# A minibinder against Enhancer of rudimentary homolog

The starting design was a 66-residue minibinder whose three helices and connecting loops lay across the β-sheet of Enhancer of rudimentary homolog. Nothing was measured at the bench: all structures and effects on binding were computed.

Target sequence: MSHTILLVQPTKRPEGRTYADYESVNECMEGVCKMYEEHLKRMNPNSPSITYDISQLFDFIDDLADLSCLVYRADTQTYQPYNKDWIKEKIYVLLRRQAQQAGK

Starting binder: SKRFFSAKTEEEADKKLINFLVRHFKKKSKEDRQKAIDAIKEEAKEMKVGGKEFYEKLIKAYEEAQ

Structure prediction before any mutation:
């Protein structure tokens, strides 16, 4: 259980910066996925379901002006910052695990 | 569950987050405070846009709070 703070800046304009916090890294990564899924719903409002491959999600992340997070580390009792590349890696692991579990 | 650090302006939201982080930072040992500063400095080198300014403000706030 690692308190995780997500920092999002969609465009170069700083007025659009937002923050969200989560109870864990996995919940934060699910939050990033949900952010993309809401983007897709806005682009495809008549579609009954949303599907995408991971490369589409990663392109969306790359197009954000900034995406980073601060993760609480119990061993140092400090918040450790992580960038887009780290976030992409954690999302890949999460989605791969979920796909394996769904495949039962 | 999730929460937002919401504010009327981006500058106000940054200030709220930085103040929260500084309060937590001040409770730590000298060694752990230095580790936190070093981690932010290293990550700020890798950032290109927007986030770099926030982390530079955070570094300055941590250094002033030592």
């Amino acid at each position: 259980m690692s308190h995780t703070i997500l920092l999002v800046q969609p465009t170069k304009r700083p007025e659009g910066r937002t923050y969200a916090d989560y109870e864990s890294v996995n919940e934060c990564m699910e939050g990033v996925c949900k952010m993309y899924e809401e983007h897709l719903k806005r682009m495809n409002p008549n579609s009954p379901s949303i599907t995408y491959d991971i490369s589409q999600l990663f392109d969306f992340i790359d197009d954000l002006a900034d995406l980073s997070c601060l993760v609480y580390r119990a061993d140092t009792q400090t918040y450790q910052p992580y960038n887009k590349d780290w976030i992409k890696e954690k999302i890949y692991v999460l989605l791969r695990r979920q796909a394996q579990q769904a495949g039962k | 569950s999730k929460r937002f650090f919401s504010a009327k302006t981006e500058e106000e939201a940054d200030k709220k987050l930085i103040n929260f982080l500084v309060r937590h930072f001040k409770k730590k040992s000298k060694e752990d405070r230095q580790k936190a500063i070093d981690a932010i400095k290293e990550e700020a080198k890798e950032m290109k846009v927007g986030g770099k300014e926030f982390y530079e403000k955070l570094i300055k706030a941590y250094e002033e709070a030592q």

The binder's N-terminal loop made backbone hydrogen bonds to target Asp21. Binder Phe5 and Leu17 covered target Ile5 and Tyr19, while Asp14, in helix 1, formed a salt bridge with target Arg17 and a hydrogen bond to target Tyr19. Farther along that helix, Phe20, Leu21 and His24 gathered around target Tyr79. Helix 2 crossed the target between Thr78 and Asn83, and helix 3 set Phe54 against target Leu7 and Tyr55 against target Ser68 and Pro81.

Each trial was compared with its parent, the best design up to that point.

## Trial 1: Leu21Ile/Lys35Ser/Phe54Asn

With Leu21Ile/Lys35Ser/Phe54Asn in place, the binder was predicted to hold the target far more loosely. In the parent, Leu21 lay against target Tyr79 and Phe54 against target Leu7, while Lys35 in helix 2 had no consistent partner. The variant could not be placed reliably. A small polar amide may have suited the leucine poorly, although that substitution was not tested alone.

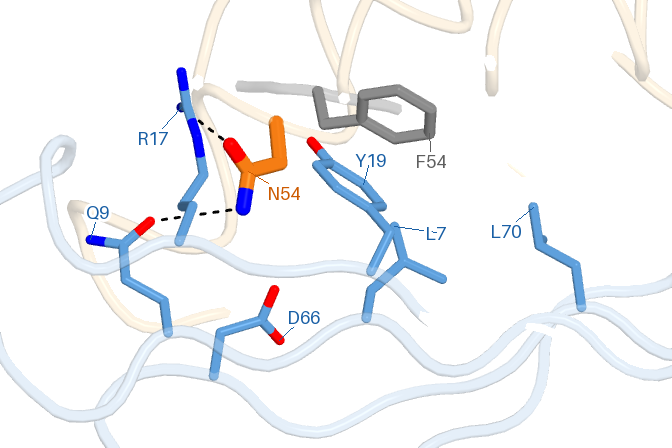
Phe54Asn, with the old side chain in gray, the new in orange, and target residues including Leu7, Tyr19 and Leu70 in blue. Dashes in these pictures mark polar contacts in a single prediction; some don't hold up in repeat predictions, and the text doesn't count them.

## Trial 2: Arg3Lys/Phe20Met

In silico, Arg3Lys/Phe20Met lowered affinity. Binder Arg3 had bonded to target Asp21 through its backbone, which lysine could also supply, and Phe20 had rested on target His3 and Tyr79. Loss of the aromatic ring seemed the likelier cause, but no dependable pose emerged to support this.

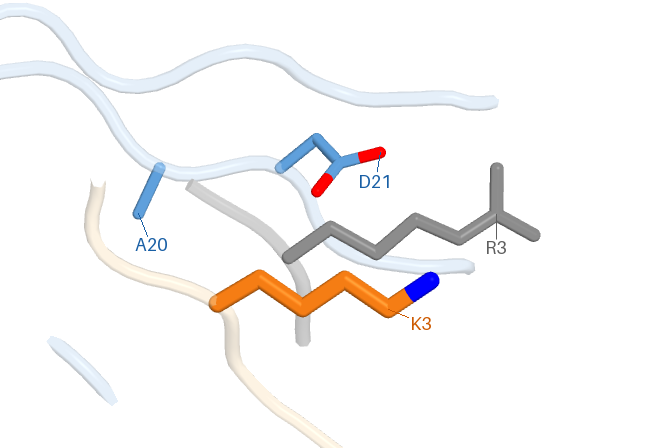
Arg3Lys beside target Ala20 and Asp21.

## Trial 3: Phe5Tyr/Met47Ser

The predicted effect of Phe5Tyr/Met47Ser on binding was negligible. Binder Tyr5 stayed on target Tyr19 and added a backbone hydrogen bond to it, but gave up target Ile5, perhaps an even trade. Loop residue 47 only grazed the target, at Ser68 before and Asp66 afterward. The starting design remained the parent.

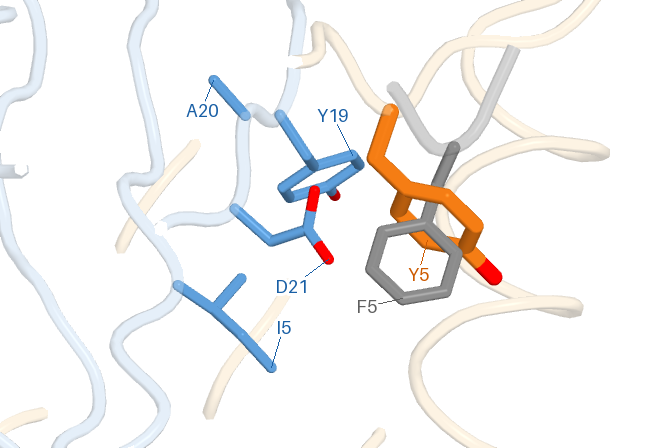
Phe5Tyr among target Ile5, Tyr19, Ala20 and Asp21.

## Trial 4: Ser1Gln/Ile40Leu

Ser1Gln/Ile40Leu compromised the computed affinity. The binder's terminal Ser1 had only skimmed target residues 21 to 23, whereas Ile40 in helix 2 had pressed against target Pro81. Leucine's different branching may have fitted that ring less well, but the variant's placement was too uncertain to tell.

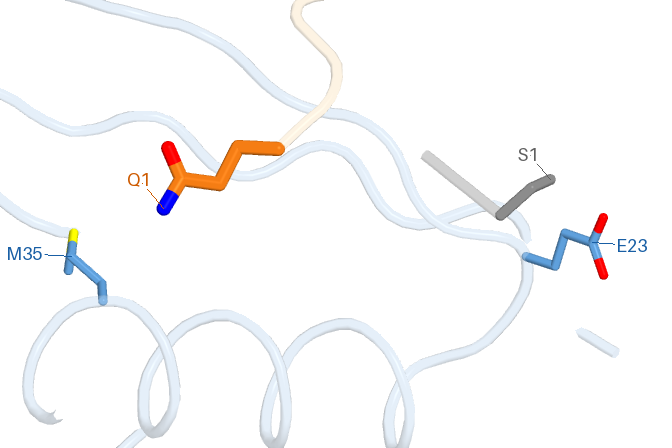
Ser1Gln near target Glu23 and Met35, with the variant laid onto the parent's pose.

## Trial 5: Phe5Ile/Phe20Met

The Phe5Ile/Phe20Met variant was expected to bind less avidly than the parent. It removed two aromatic rings, one from target Ile5 and Tyr19 and one from target His3 and Tyr79, and yielded no trustworthy complex. Phe20Met had now featured in two setbacks, suggesting, without proving, that its ring mattered.

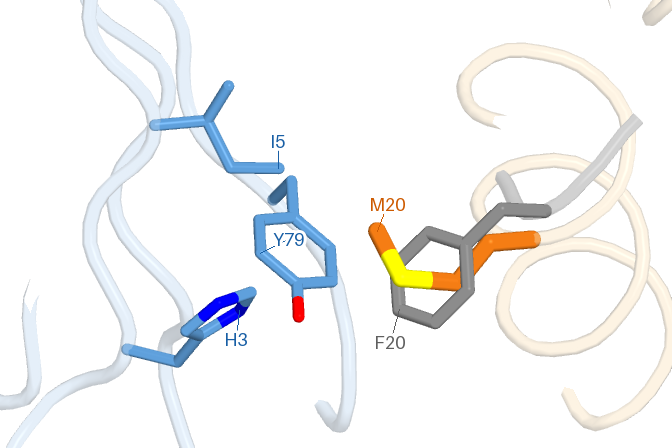
Phe20Met beside target His3, Ile5 and Tyr79.

## Trial 6: Phe54Tyr/Tyr55Phe

Once Phe54Tyr/Tyr55Phe was introduced, modelled binding became far looser. The pair effectively moved one hydroxyl between neighbors in helix 3. Binder position 55 lost the group that could hydrogen-bond to target Ser68, and position 54 gained a polar group near the nonpolar target Leu7. Either could have been costly; no reliable structure distinguished them.

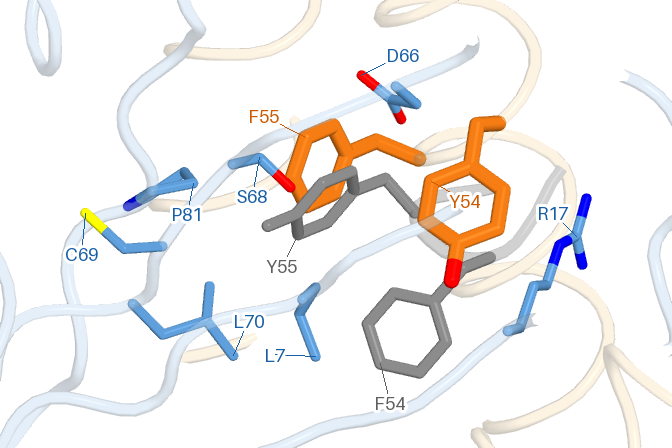
Phe54Tyr and Tyr55Phe with target residues including Leu7, Ser68, Leu70 and Pro81.

## Trial 7: Ile40Leu/Phe54Asn

By calculation, Ile40Leu/Phe54Asn lowered affinity. The replaced side chains had covered target Pro81 and Leu7, and the variant found no well-defined seat. Both substitutions had appeared in earlier setbacks, so disturbed nonpolar packing was plausible at either site.

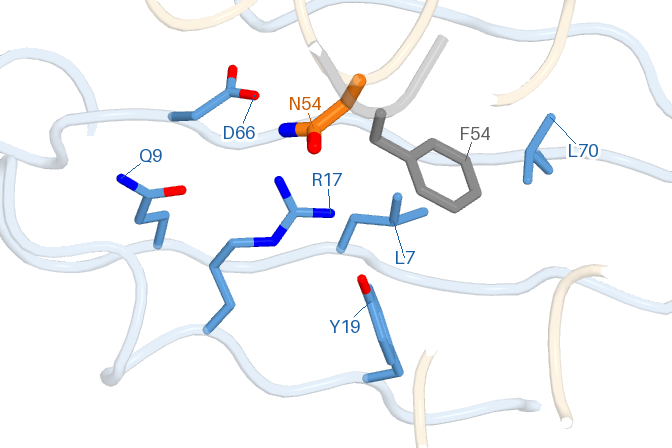
Phe54Asn near target Leu7, Tyr19 and Leu70, with the variant laid onto the parent's pose.

## Trial 8: Asp32Gln/Glu43Gln

The predicted effect of Asp32Gln/Glu43Gln was strongly favorable. Both substitutions replaced acids in helix 2 with neutral amides. Binder Asp32 had hardly reached the target, whereas the longer Gln32 hydrogen-bonded to the backbone of target Thr76. Residue 43 stayed against target Pro81 and Asn83, its hydrogen bond shifting from the backbone of Asn83 to that of Tyr82.

Elsewhere, binder Ala39, Met47 and Tyr55 gained packing, while hydrogen bonds to target Gln77 and Arg17 disappeared. Amides cost less to remove from water than carboxylates, which may have helped, but neither substitution could be credited alone. This variant became the parent.

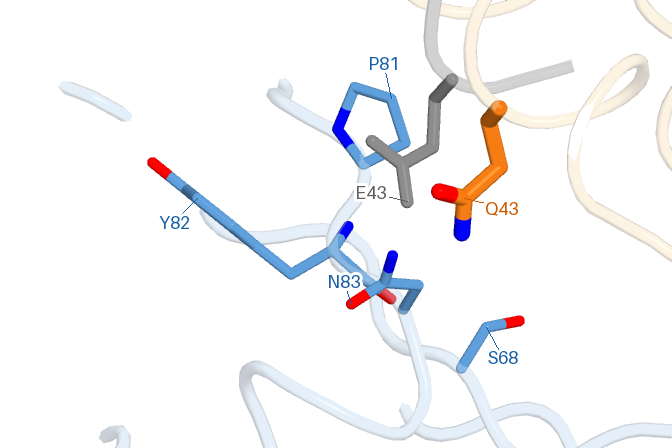
Glu43Gln among target Ser68, Pro81, Tyr82 and Asn83.

## Trial 9: Phe4Arg/Glu10Pro/Gly51Leu

Phe4Arg/Glu10Pro/Gly51Leu boosted the modelled affinity. Binder Arg4 kept the parent's packing against target Asp21 and added a salt bridge to it. Pro10, early in helix 1, met target Pro14, Glu15 and Arg17 as glutamate had. In helix 3, Gly51 had made only glancing contact, but Leu51 lay against target Leu7, Asp66 and Leu67, with a backbone hydrogen bond to Asp66. Charge pairing and added nonpolar burial were both plausible contributors, and all three substitutions were carried forward.

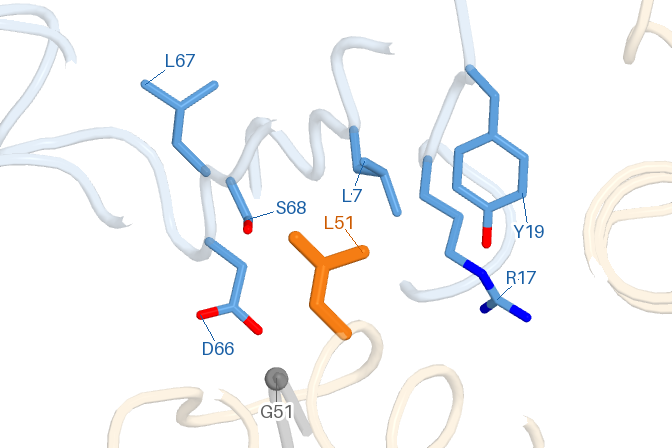
Gly51Leu near target Leu7, Asp66 and Leu67, with the old binder laid onto the new pose.

## Trial 10: Phe5Met/Phe54Met

The Phe5Met/Phe54Met variant was predicted to bind about as well as the parent. Binder Met5 retained target Ile5, Tyr19 and Asp21 and added a backbone bond to Tyr19. Met54 only brushed target Leu7 and Tyr19, where phenylalanine had packed, and the Arg4 salt bridge was lost. Flexible nonpolar chains apparently sufficed here, but the pair was not kept.

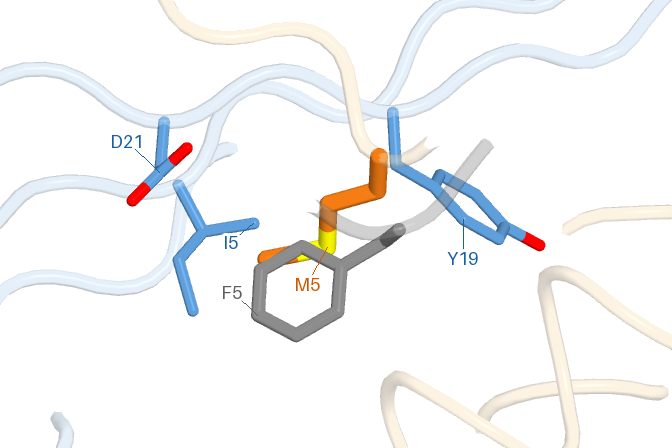
Phe5Met against target Ile5, Tyr19 and Asp21.

## Trial 11: Lys28Ile/Glu46Leu

With Lys28Ile/Glu46Leu, the binder was expected to hold the target as before. Loop residue 28 lost its hydrogen bond to the backbone of target Gln77 but still leaned on that residue. In helix 2, residue 46 exchanged a hydrogen bond to target Asn83 for packing. New bonds from binder Gln43 to target Ser68 and Tyr82 may have compensated. The parent was retained.

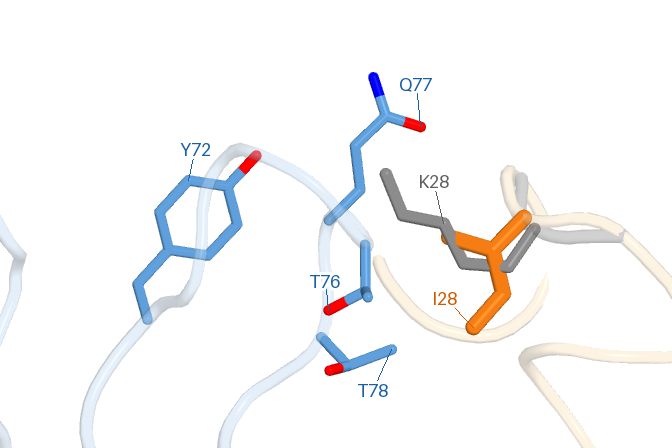
Lys28Ile near target Tyr72, Thr76, Gln77 and Thr78.

## Trial 12: Phe20Trp/Phe54Trp

In silico, Phe20Trp/Phe54Trp reduced affinity. Binder Trp20 kept target His3 and Tyr79, while Trp54 kept target Leu7 and Tyr19, reached Leu70 and hydrogen-bonded to Tyr19. However, binder Phe5 lost target Tyr19, Tyr55 lost target Leu70, and Val49 lost its backbone bond to target Asp66. The larger rings may have made their contacts at their neighbors' expense.

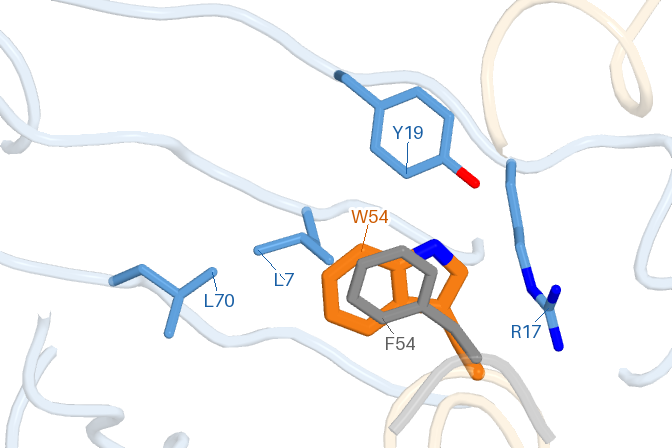
Phe54Trp among target Leu7, Arg17, Tyr19 and Leu70.

## Trial 13: His24Ile/Lys48Ser/Val49Gly

The computed effect of His24Ile/Lys48Ser/Val49Gly on binding was unfavorable. Binder Ile24 rested on target Tyr79 as histidine had, but loop residues 48 and 49 both lost backbone hydrogen bonds to target Asp66. Side chains influence backbone shape, so the two smaller residues together may have loosened this loop. A new salt bridge from binder Glu53 to target Arg17 did not make up the difference.

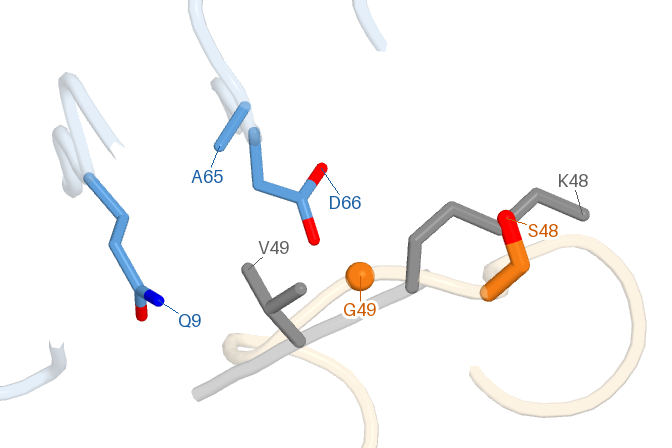
Lys48Ser and Val49Gly beside target Gln9, Ala65 and Asp66.

## Trial 14: Arg4Tyr/Pro10Tyr/Gln43Glu

Arg4Tyr/Pro10Tyr/Gln43Glu compromised the predicted affinity. Binder Tyr4 forfeited the salt bridge to target Asp21 and scarcely reached it. Tyr10 and Glu43 kept their predecessors' packing partners, and Glu43 bonded to the backbone of target Asn83. The lost charge pair offered one explanation, although binder Val49 also lost its bond to target Asp66.

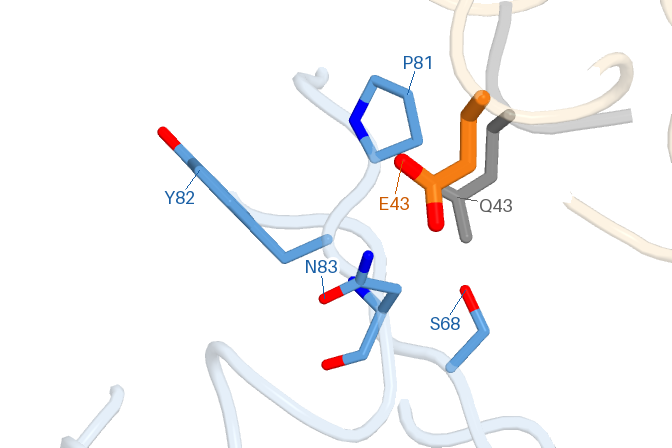
Gln43Glu with target Ser68, Pro81, Tyr82 and Asn83.

## Trial 15: Gln43Tyr/Glu46Leu

The Gln43Tyr/Glu46Leu variant was modelled as binding about as avidly as the parent. Binder Tyr43 preserved the packing along target residues 81 to 83 and added hydrogen bonds to target Ser68 and the Tyr82 backbone. Leu46 lost glutamate's bond to target Asn83 and found no steady partner. Gains and losses seemingly cancelled, and the parent stood.

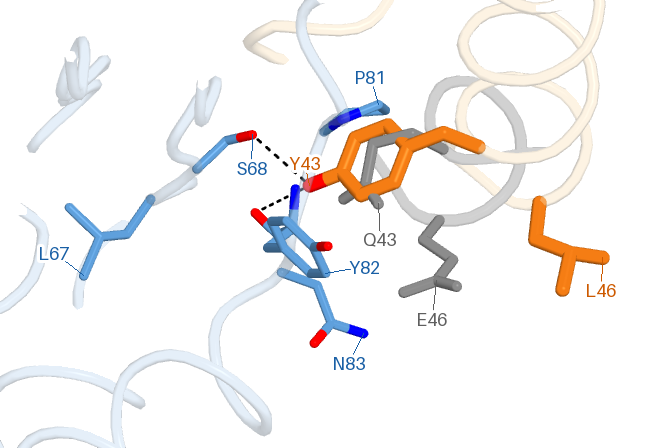
Gln43Tyr and Glu46Leu near target Ser68, Pro81, Tyr82 and Asn83.

## Trial 16: Arg3Asn/Lys28Ala

Once Arg3Asn/Lys28Ala was introduced, the binder was predicted to hold the target more tightly. Its residue 3 remained marginal beside target Asp21, and Ala28 gave up lysine's packing and hydrogen bond at target Gln77. Binder Gln32 traded its bond to target Thr76 for packing, and Tyr55 regained target Leu7. These contacts did not readily explain the improvement. Both substitutions passed into the new parent.

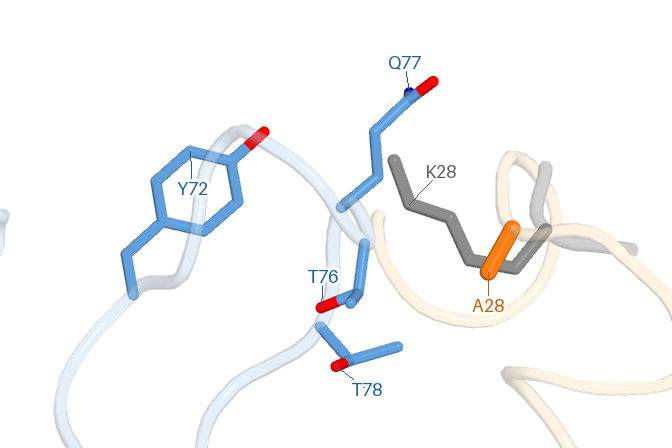
Lys28Ala near target Tyr72, Thr76, Gln77 and Thr78.

## Trial 17: Lys2Pro/His24Pro

By calculation, Lys2Pro/His24Pro left affinity essentially unaltered. Binder Pro2 lost lysine's backbone bond to target Asp21 and salt bridge to target Glu23, suggesting that these terminal contacts were dispensable. Pro24 still met target Tyr79, despite proline's tendency to disrupt helices. Neither substitution was kept.

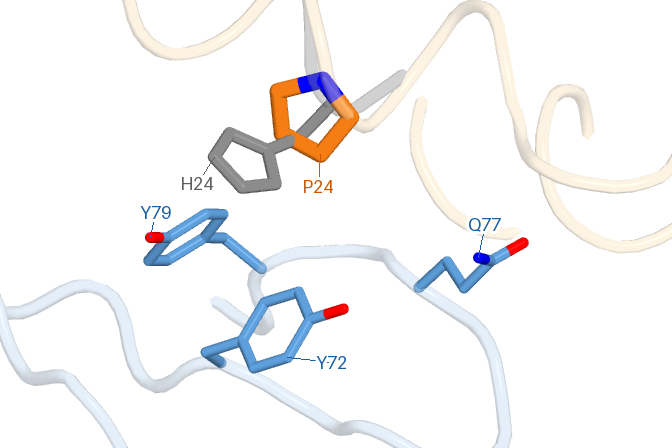
His24Pro beside target Tyr72, Gln77 and Tyr79.

## Trial 18: Ile40Val/Gln43Glu/Val49Gly

The predicted effect of Ile40Val/Gln43Glu/Val49Gly was roughly neutral. The binder's shorter Val40 nearly lost touch with target Pro81, while Glu43 lost target Tyr82 but hydrogen-bonded to target Ser68. Gly49 shed valine's packing yet kept its backbone bond to target Asp66. A new salt bridge from binder Glu11 to target Arg17 may have offset the losses. The parent was retained.

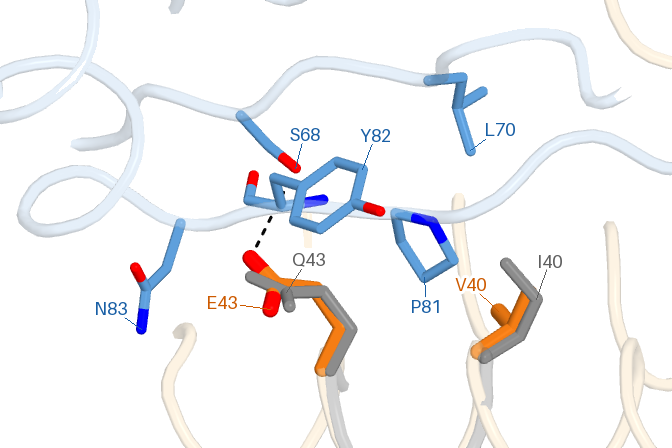
Ile40Val and Gln43Glu with target residues including Ser68, Pro81 and Asn83.

## The resulting design

The best design came from trial 16 and was predicted to bind far better than the start. It carried Arg3Asn/Phe4Arg/Glu10Pro/Lys28Ala/Asp32Gln/Glu43Gln/Gly51Leu, and its interface was modelled with confidence.

Final binder: SKNRFSAKTPEEADKKLINFLVRHFKKASKEQRQKAIDAIKEQAKEMKVGLKEFYEKLIKAYEEAQ

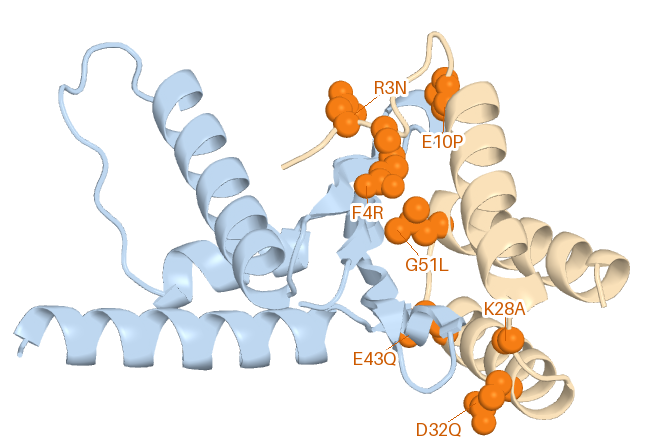
The final complex, with the target in pale blue, the binder in pale orange and the side chains that differ from the start as orange spheres.

## What the target wants from a binder

The predictions favored nonpolar cover across the target's sheet: binder Phe5 and Leu17 over target Ile5 and Tyr19, Phe20 and Leu21 against target Tyr79, Ile40 on target Pro81, and Leu51, Phe54 and Tyr55 around target Leu7. Methionine was tolerated at binder positions 5 and 54, tyrosine at 5 and valine at 40.

Around this core, the favored design paired binder Arg4 with target Asp21, the untested Asp14 with target Arg17 and Tyr19, Tyr55 with target Ser68, and the backbone of residues 48, 49 and 51 with target Asp66. Glutamines at binder positions 32 and 43 together brought the largest gain, although 43 also accepted tyrosine and, in one of two variants, glutamate. Binder positions 2, 28 and 46 could give up their hydrogen bonds without a net predicted penalty.

Because substitutions always came in groups, the cautions remain inferences. The predictions disfavored variants that put asparagine at binder position 54, methionine at 20, leucine at 40 or tryptophan at both 20 and 54, that moved the hydroxyl from 55 to 54, or that shortened loop side chains 48 and 49 together.